# Design review: a nanobody against a helicase associated domain

The target, from a Streptomycetaceae helicase associated domain-containing protein, has the sequence: MERARRRERARSSQWTTTWASNLAAARQYAERGGHLDVPRSHVETIDGTAHTLGIFIANQRARRAGLAPERVAELTALGMRWG

The starting binder, a 122-residue nanobody (VHH), has the sequence: QVQLVETGGGLVQAGGSLRLSCAASGNTGSIIAMGWYRQAPGKQRELVAAINNLGEAGYADSVQGRFTISRDNAKNAVYLQMNSLTPEDTAVYFCNARVLVLRPGSDKNNYWGQGTQVTVSS

Residues are numbered sequentially along each chain, not by an antibody scheme. All structures and outcomes here are computed predictions, and real binding may differ.

The site has two main parts. One is a target helix ending in A30 to G33, with the loop that follows through D37. The other is the target helix from P69 to L78 and the tail from G79 to G83, with R64 nearby. In the starting model, the binder's CDR3 meets the first part, while CDR2 and framework residue L47 lie against the second. Every mutation below is in the binder and is judged against the working design, meaning the best one so far.

## 1. N to D at position 53

The predicted effect of N to D at position 53 on binding, judged against the starting design, is an improvement. In CDR2, N53 has no steady contact with the target, whereas D53 just reaches target R81. A negative charge near that arginine is a plausible source of the gain, though the contact is marginal. Binder V101 also comes to rest against target G33. The working design now carries D53.

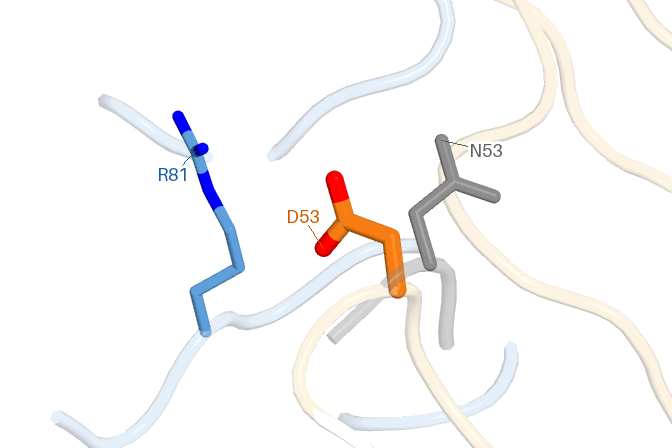
N to D at position 53 beside target R81, with the old side chain in gray, the new one in orange and target residues in blue. Each close-up shows one of several predicted models, with close polar atoms joined by dashes; only those that persist from model to model count as bonds in the text.

## 2. A to L at position 33

A to L at position 33 is expected to strongly disfavor complex formation. The small CDR1 alanine grazes target T76, A77 and G79, where the helix gives way to the tail. With leucine, the model finds no reliable placement for the binder, so there are no new contacts to read. The likely problem is lack of room. A33 stays.

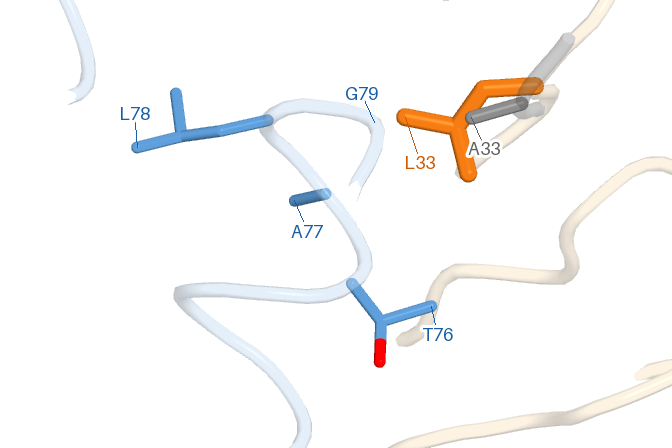
A to L at position 33, with target T76, A77, L78 and G79.

## 3. A to M at position 57 and P to E at position 104

Looking at A to M at position 57 together with P to E at position 104, the predicted binding verdict is neutral. In CDR2, A57 skims target R64 and V72. M57 hydrogen bonds to R64 through its backbone, as alanine does in the starting model. In CDR3, P104 lies against target R32 and G33, while E104 keeps only R32 and forms a salt bridge with it. The charge pair may merely offset the lost packing, but the two mutations cannot be separated. Neither is kept.

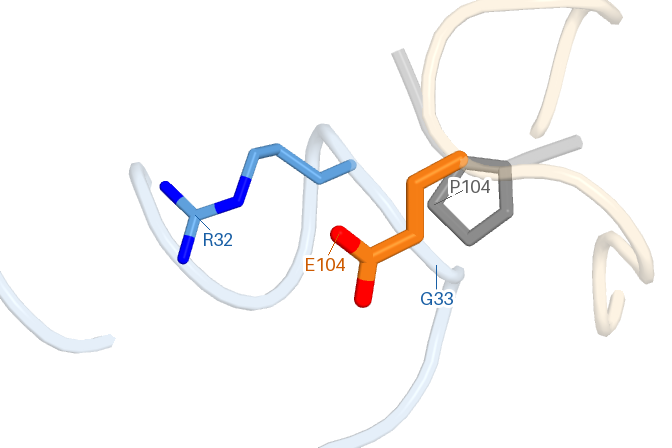
P to E at position 104, with target R32 and G33.

## 4. N to Y at position 109

The modelled effect of N to Y at position 109 on binding is a reduction. N109, in CDR3, both touches target E31 and hydrogen bonds to its backbone. Tyrosine keeps the touch but loses the bond, which suggests that a short polar side chain suits this helix end better than a ring. Elsewhere, binder G105 loses its backbone bond to target R32, and binder A57 regains its bond to target R64. N109 stays.

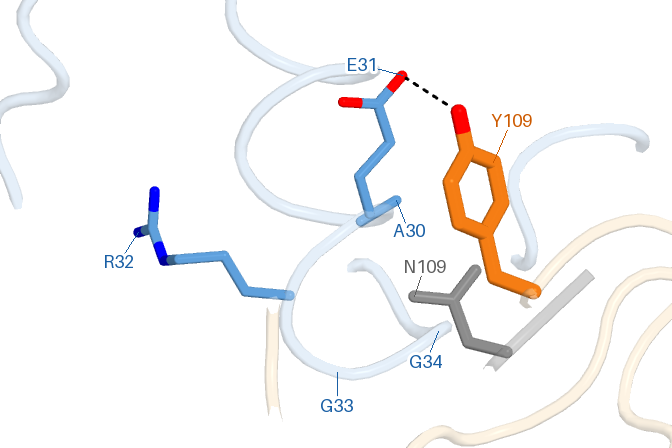
N to Y at position 109, with target A30 through G34.

## 5. V to Q at position 101

V to Q at position 101 is predicted to leave complex formation about the same. The CDR3 valine rests on target G33, and glutamine instead meets it through a hydrogen bond between backbones, which needs no particular side chain. The bond from binder G105 to target R32 drops out again, so that loss alone need not be costly. The working design keeps V101.

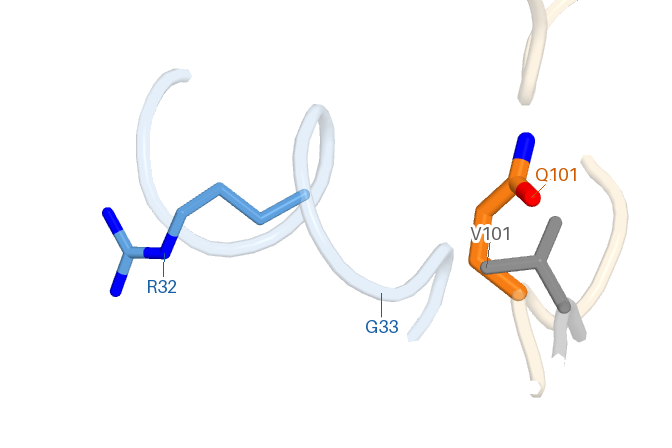
V to Q at position 101, with target R32 and G33.

## 6. A to T at position 50

For A to T at position 50, the computed binding verdict is unfavorable. A50, in CDR2, sits against target T76 and A77, and threonine extends that contact to A73. Binder N109 gains a hydrogen bond to target E31, but binder L47 loses contact with target E74. The branched side chain may prop the binder away from a helix that alanine already fits closely. A50 stays.

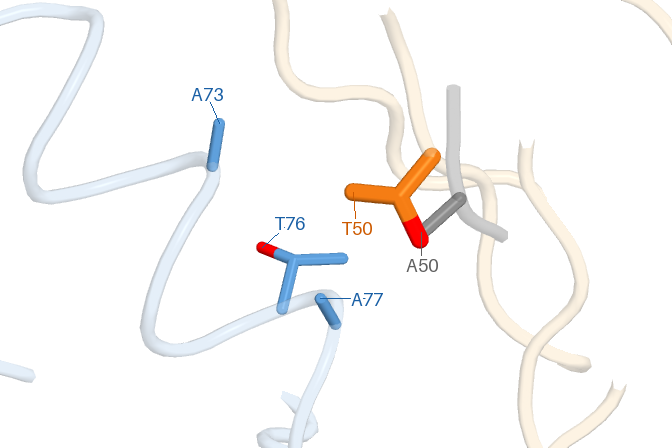
A to T at position 50, with target A73, T76 and A77.

## 7. G to S at position 58

The predicted effect of G to S at position 58 on binding is a large reduction. G58, in CDR2, only brushes target V72 and A73. Serine presses on both and hydrogen bonds to target T76, so the contacts alone would suggest a gain. One inference is that the helix passes too close to accept a side chain comfortably; another is that the binder needs glycine's backbone freedom here. G58 stays.

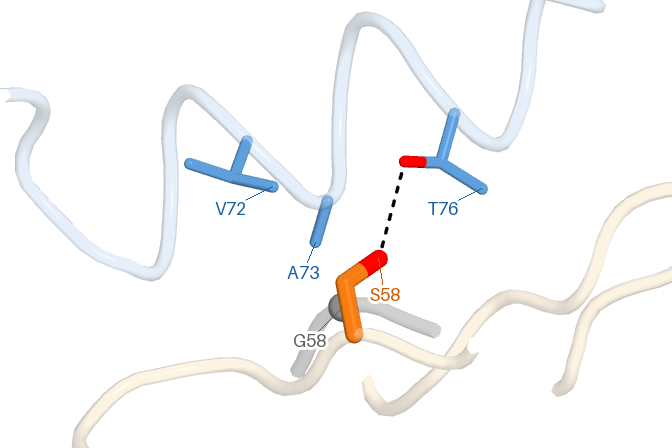
G to S at position 58, with target V72, A73 and T76.

## 8. I to T at position 51

I to T at position 51 is expected to leave complex formation essentially unaffected. Both residues make only glancing contact with target T76. This CDR2 side chain usually points into a nanobody's own core, and threonine preserves its branched shape, which may explain the tolerance. The mutation is not kept.

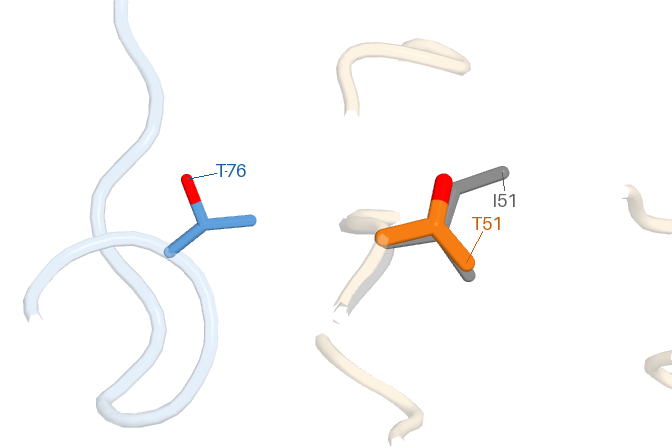
I to T at position 51, with target T76.

## 9. N to G at position 110

Looking at N to G at position 110, the predicted binding verdict is neutral. The CDR3 asparagine is at the edge of target E31's reach, and glycine has no steady target contact. Removing the side chain costs little, so it probably contributes little. The working design keeps N110.

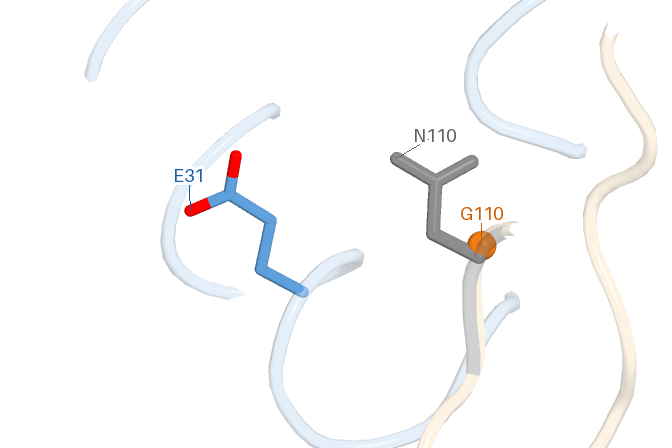
N to G at position 110, with target E31.

## 10. D to Y at position 53

The computed effect of D to Y at position 53 on binding is a large reduction. Aspartate and tyrosine each just reach target R81, so the contacts do not explain the drop. Losing the negative charge may contribute, and a bulky ring may fit this CDR2 turn poorly. D53 stays.

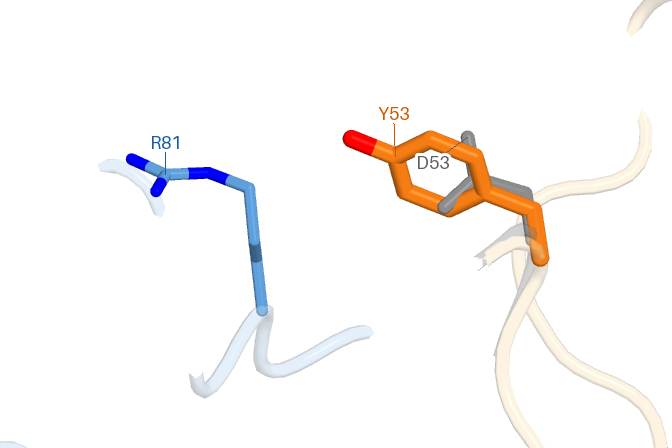
D to Y at position 53, with target R81.

## 11. A to H at position 50 and P to N at position 104

A to H at position 50, combined with P to N at position 104, is predicted to strongly disfavor complex formation. Beforehand, A50 lies against target T76 and A77, and P104 against target R32 and G33. Afterward, the model cannot place the binder with confidence. Histidine is the likelier cause, since even threonine fares poorly at position 50, but this variant does not isolate it. Both mutations are dropped.

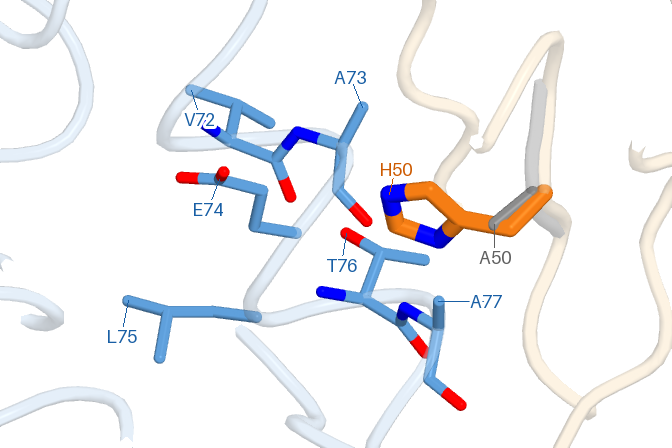
A to H at position 50, with the variant laid onto the earlier design's pose and target V72 through A77 drawn.

## 12. L to R at position 100

For L to R at position 100, the modelled binding verdict is favorable. The CDR3 leucine simply leans on target H35. Arginine keeps that contact, hydrogen bonds to H35 and forms a salt bridge with target D37. Its long stem can stand in for leucine while its charged tip reaches the acid, which appears to outweigh coming near the positive charge of target R81. R100 joins D53 in the working design.

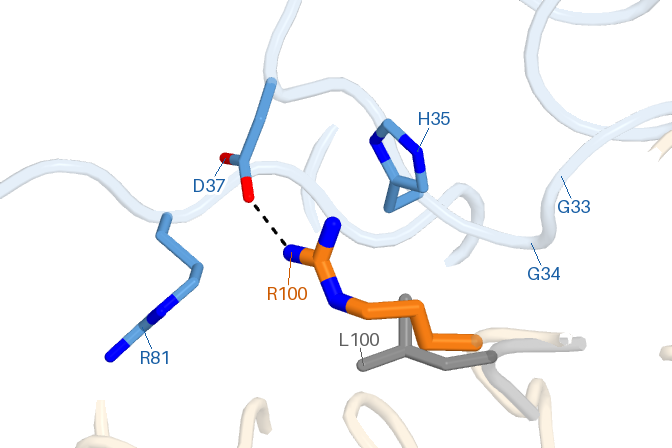
L to R at position 100, with target G33, G34, H35, D37 and R81.

## 13. N to S at position 52 and V to I at position 101

The predicted effect of N to S at position 52 with V to I at position 101 is a reduction in binding. N52, in CDR2, hydrogen bonds to the backbone of target M80, while the shorter serine only grazes M80 and T76. I101 meets target G33 as V101 now does, with packing and a backbone bond.

Binder E56 also loses its bonds to the backbone of target W82 and G83, and binder R100 its bond to target H35. New contacts from binder A50, Y59 and D61 to target A73, P69 and E70, respectively, do not compensate. A loosened hold on the tail points toward serine, though neither mutation is tested alone. Neither is kept.

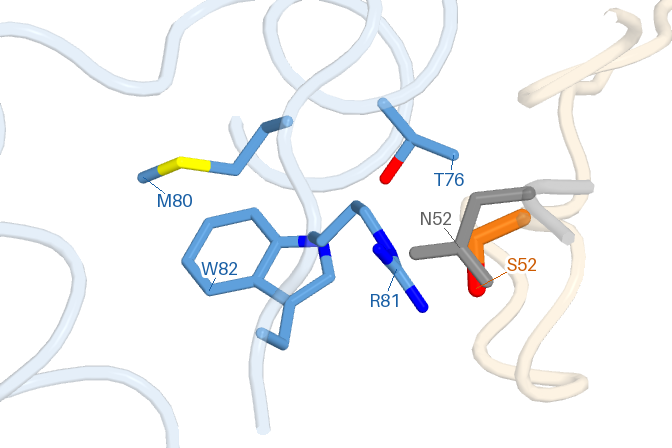
N to S at position 52, with target T76, M80, R81 and W82.

## 14. G to S at position 58, with R100 present

G to S at position 58, now made alongside R100, is expected to strongly disfavor complex formation. As before, serine turns light contact with target V72 and A73 into packing and hydrogen bonds to target T76. Binder R98 gains a salt bridge with target E31, and binder Q64 leaves target P69. The same result in two backgrounds strengthens the case for glycine, which stays.

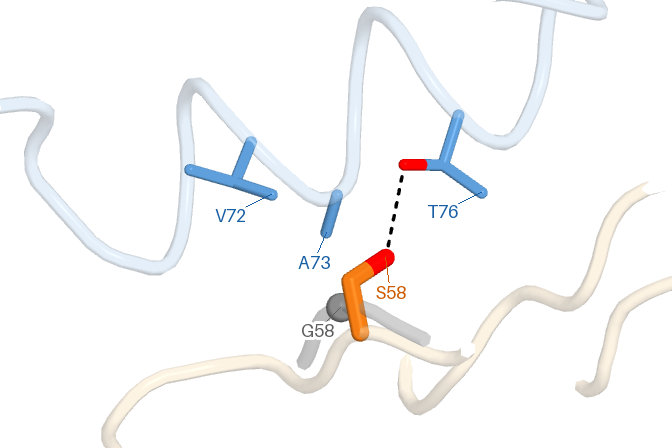
G to S at position 58, with target V72, A73 and T76.

## 15. V to I at position 99 and N to T at position 109

Looking at V to I at position 99 together with N to T at position 109, the predicted binding verdict is favorable. Either residue at position 99 only skims target G33 and G34. T109 keeps asparagine's hydrogen bond to the target E31 backbone and its contact with E31 and G34, and adds G33. Threonine's methyl group may suit this glycine-rich surface, while isoleucine may steady CDR3, so the credit cannot be assigned.

The gain comes despite binder Q64, R100 and P104 losing, respectively, contact with target P69, a hydrogen bond to H35 and contact with G33. Both mutations enter the working design.

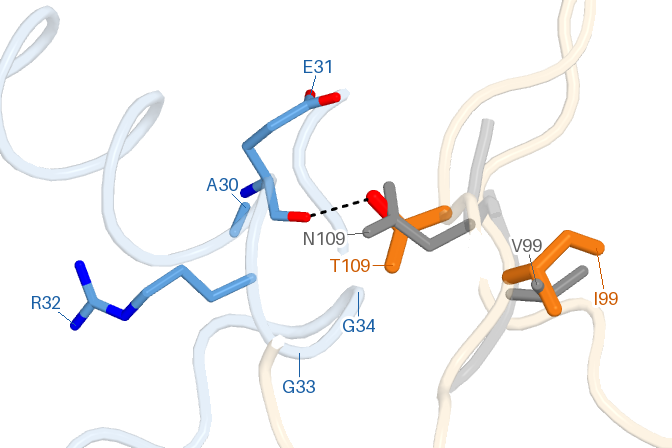
N to T at position 109 and V to I at position 99, with target A30 through G34.

## 16. I to P at position 99

The modelled effect of I to P at position 99 on binding is a reduction. Both residues make the same faint contact with target G33 and G34, so the cause is probably indirect: proline restricts the backbone and may reshape CDR3. Binder R98 loses target G34, binder N52 loses target T76, and binder I32 shifts from target R81 to G79. I99 stays.

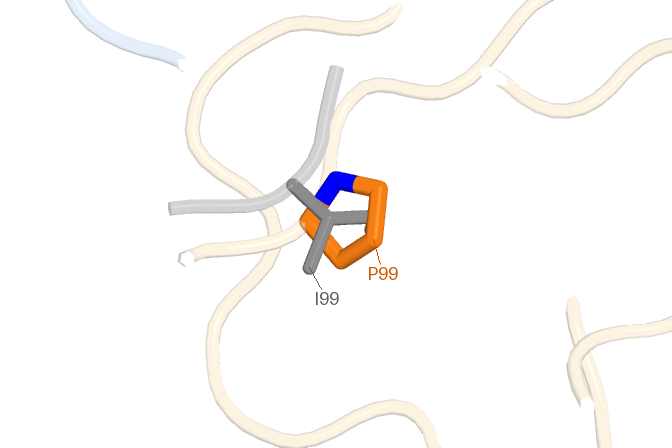
I to P at position 99, with no target residue close enough to be drawn.

## 17. I to H at position 51 and V to Y at position 101

I to H at position 51, paired with V to Y at position 101, is predicted to disfavor complex formation. H51 grazes target T76 as isoleucine does. Y101 loses both the packing and the backbone bond that valine has with target G33. Binder R98 and P104 also leave target G34 and R32, although binder T109 and N110 gain hydrogen bonds to target A30 and E31. The ring may displace CDR3, but histidine could also disturb the binder's core. Both are dropped.

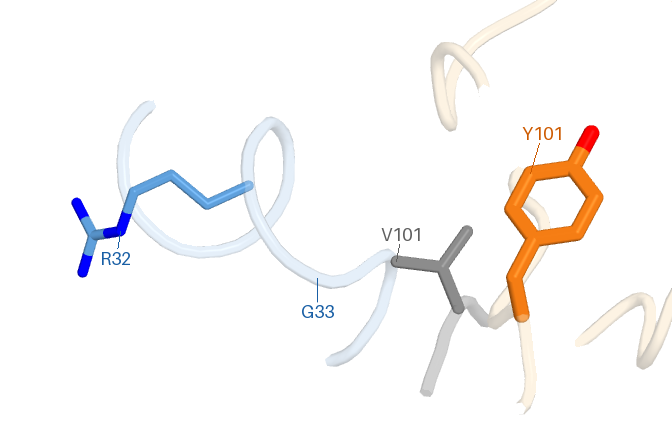
V to Y at position 101, with target R32 and G33.

## 18. D to R at position 53

For D to R at position 53, the computed binding verdict is unfavorable. In the working design, D53 now forms a salt bridge with target R81. Arginine makes no steady contact, consistent with replacing attraction by repulsion. Binder I32 and R100 also lose their closeness to R81, and binder N52 loses target T76. D53 stays.

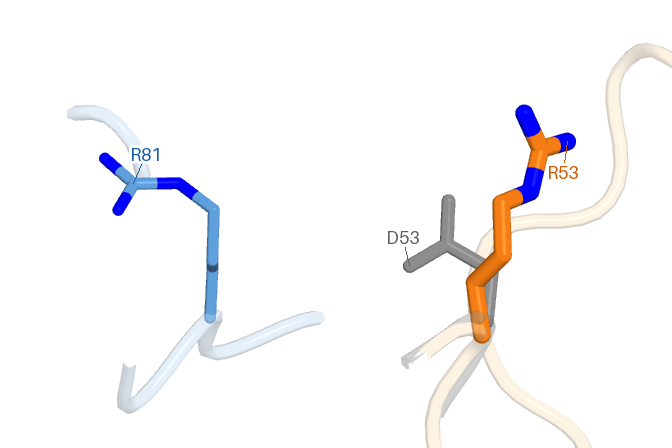
D to R at position 53, with target R81.

## 19. G to W at position 58

The predicted effect of G to W at position 58 on binding is a large reduction. Where glycine brushes target V72 and A73, tryptophan lies across both, plus R64 and T76. Binder I32, A33 and T109 also gain contacts with target G79, A77 and A30. The added contacts do not account for the result. With small and large side chains both faring badly, this position appears to need glycine itself, and G58 stays.

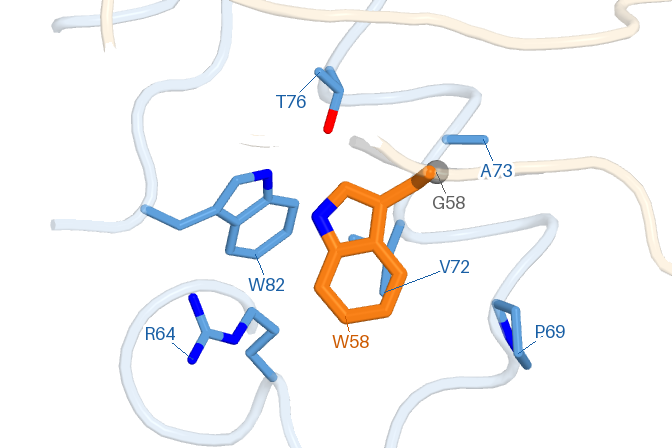
G to W at position 58, with target R64, P69, V72, A73, T76 and W82.

## The final design

The best design overall comes from variant 15 and carries D53, I99, R100 and T109. It is predicted to bind far better than the starting design, with a confidently modelled interface.

Its sequence is: QVQLVETGGGLVQAGGSLRLSCAASGNTGSIIAMGWYRQAPGKQRELVAAINDLGEAGYADSVQGRFTISRDNAKNAVYLQMNSLTPEDTAVYFCNARIRVLRPGSDKTNYWGQGTQVTVSS

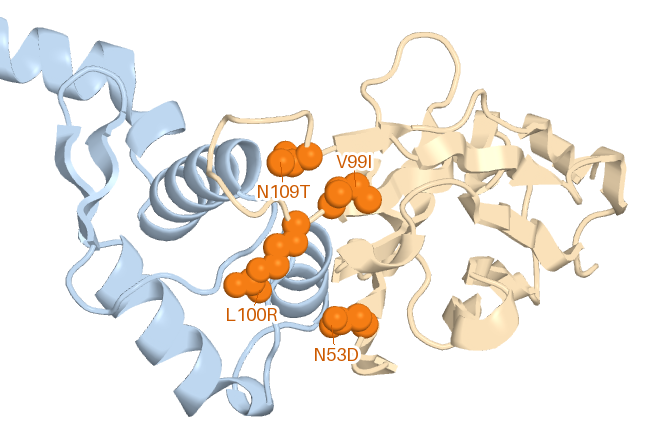
The final complex, with the target in pale blue, the binder in pale orange and the side chains that differ from the start as orange spheres.

## What this target wants from a binder

Along the target helix from V72 to A77, the predictions favor a close fit with small residues: binder A33, A50 and G58, with L47 packing alongside. Larger side chains at those three small positions are best avoided, even when they add contacts.

At the target's tail, the predictions favor polar side chains that reach its backbone, with binder N52 bonding to M80 and binder E56 to W82 and G83. Target R81, flanked by binder I32 and L54, is best met by aspartate at position 53, rather than tyrosine or arginine.

Around target E31 to D37, the favored CDR3 has R98 pairing with E31 and R100 pairing with D37 while resting on H35. Binder V101 and G105 bond to the backbone of target G33 and R32, and a short polar residue at position 109 bonds to that of E31. Proline at position 99 and tyrosine at 109 are disfavored, and tyrosine at 101 is suspect. Binder positions 57, 104 and 110 appear more tolerant, though the changes tried there bring no predicted gain.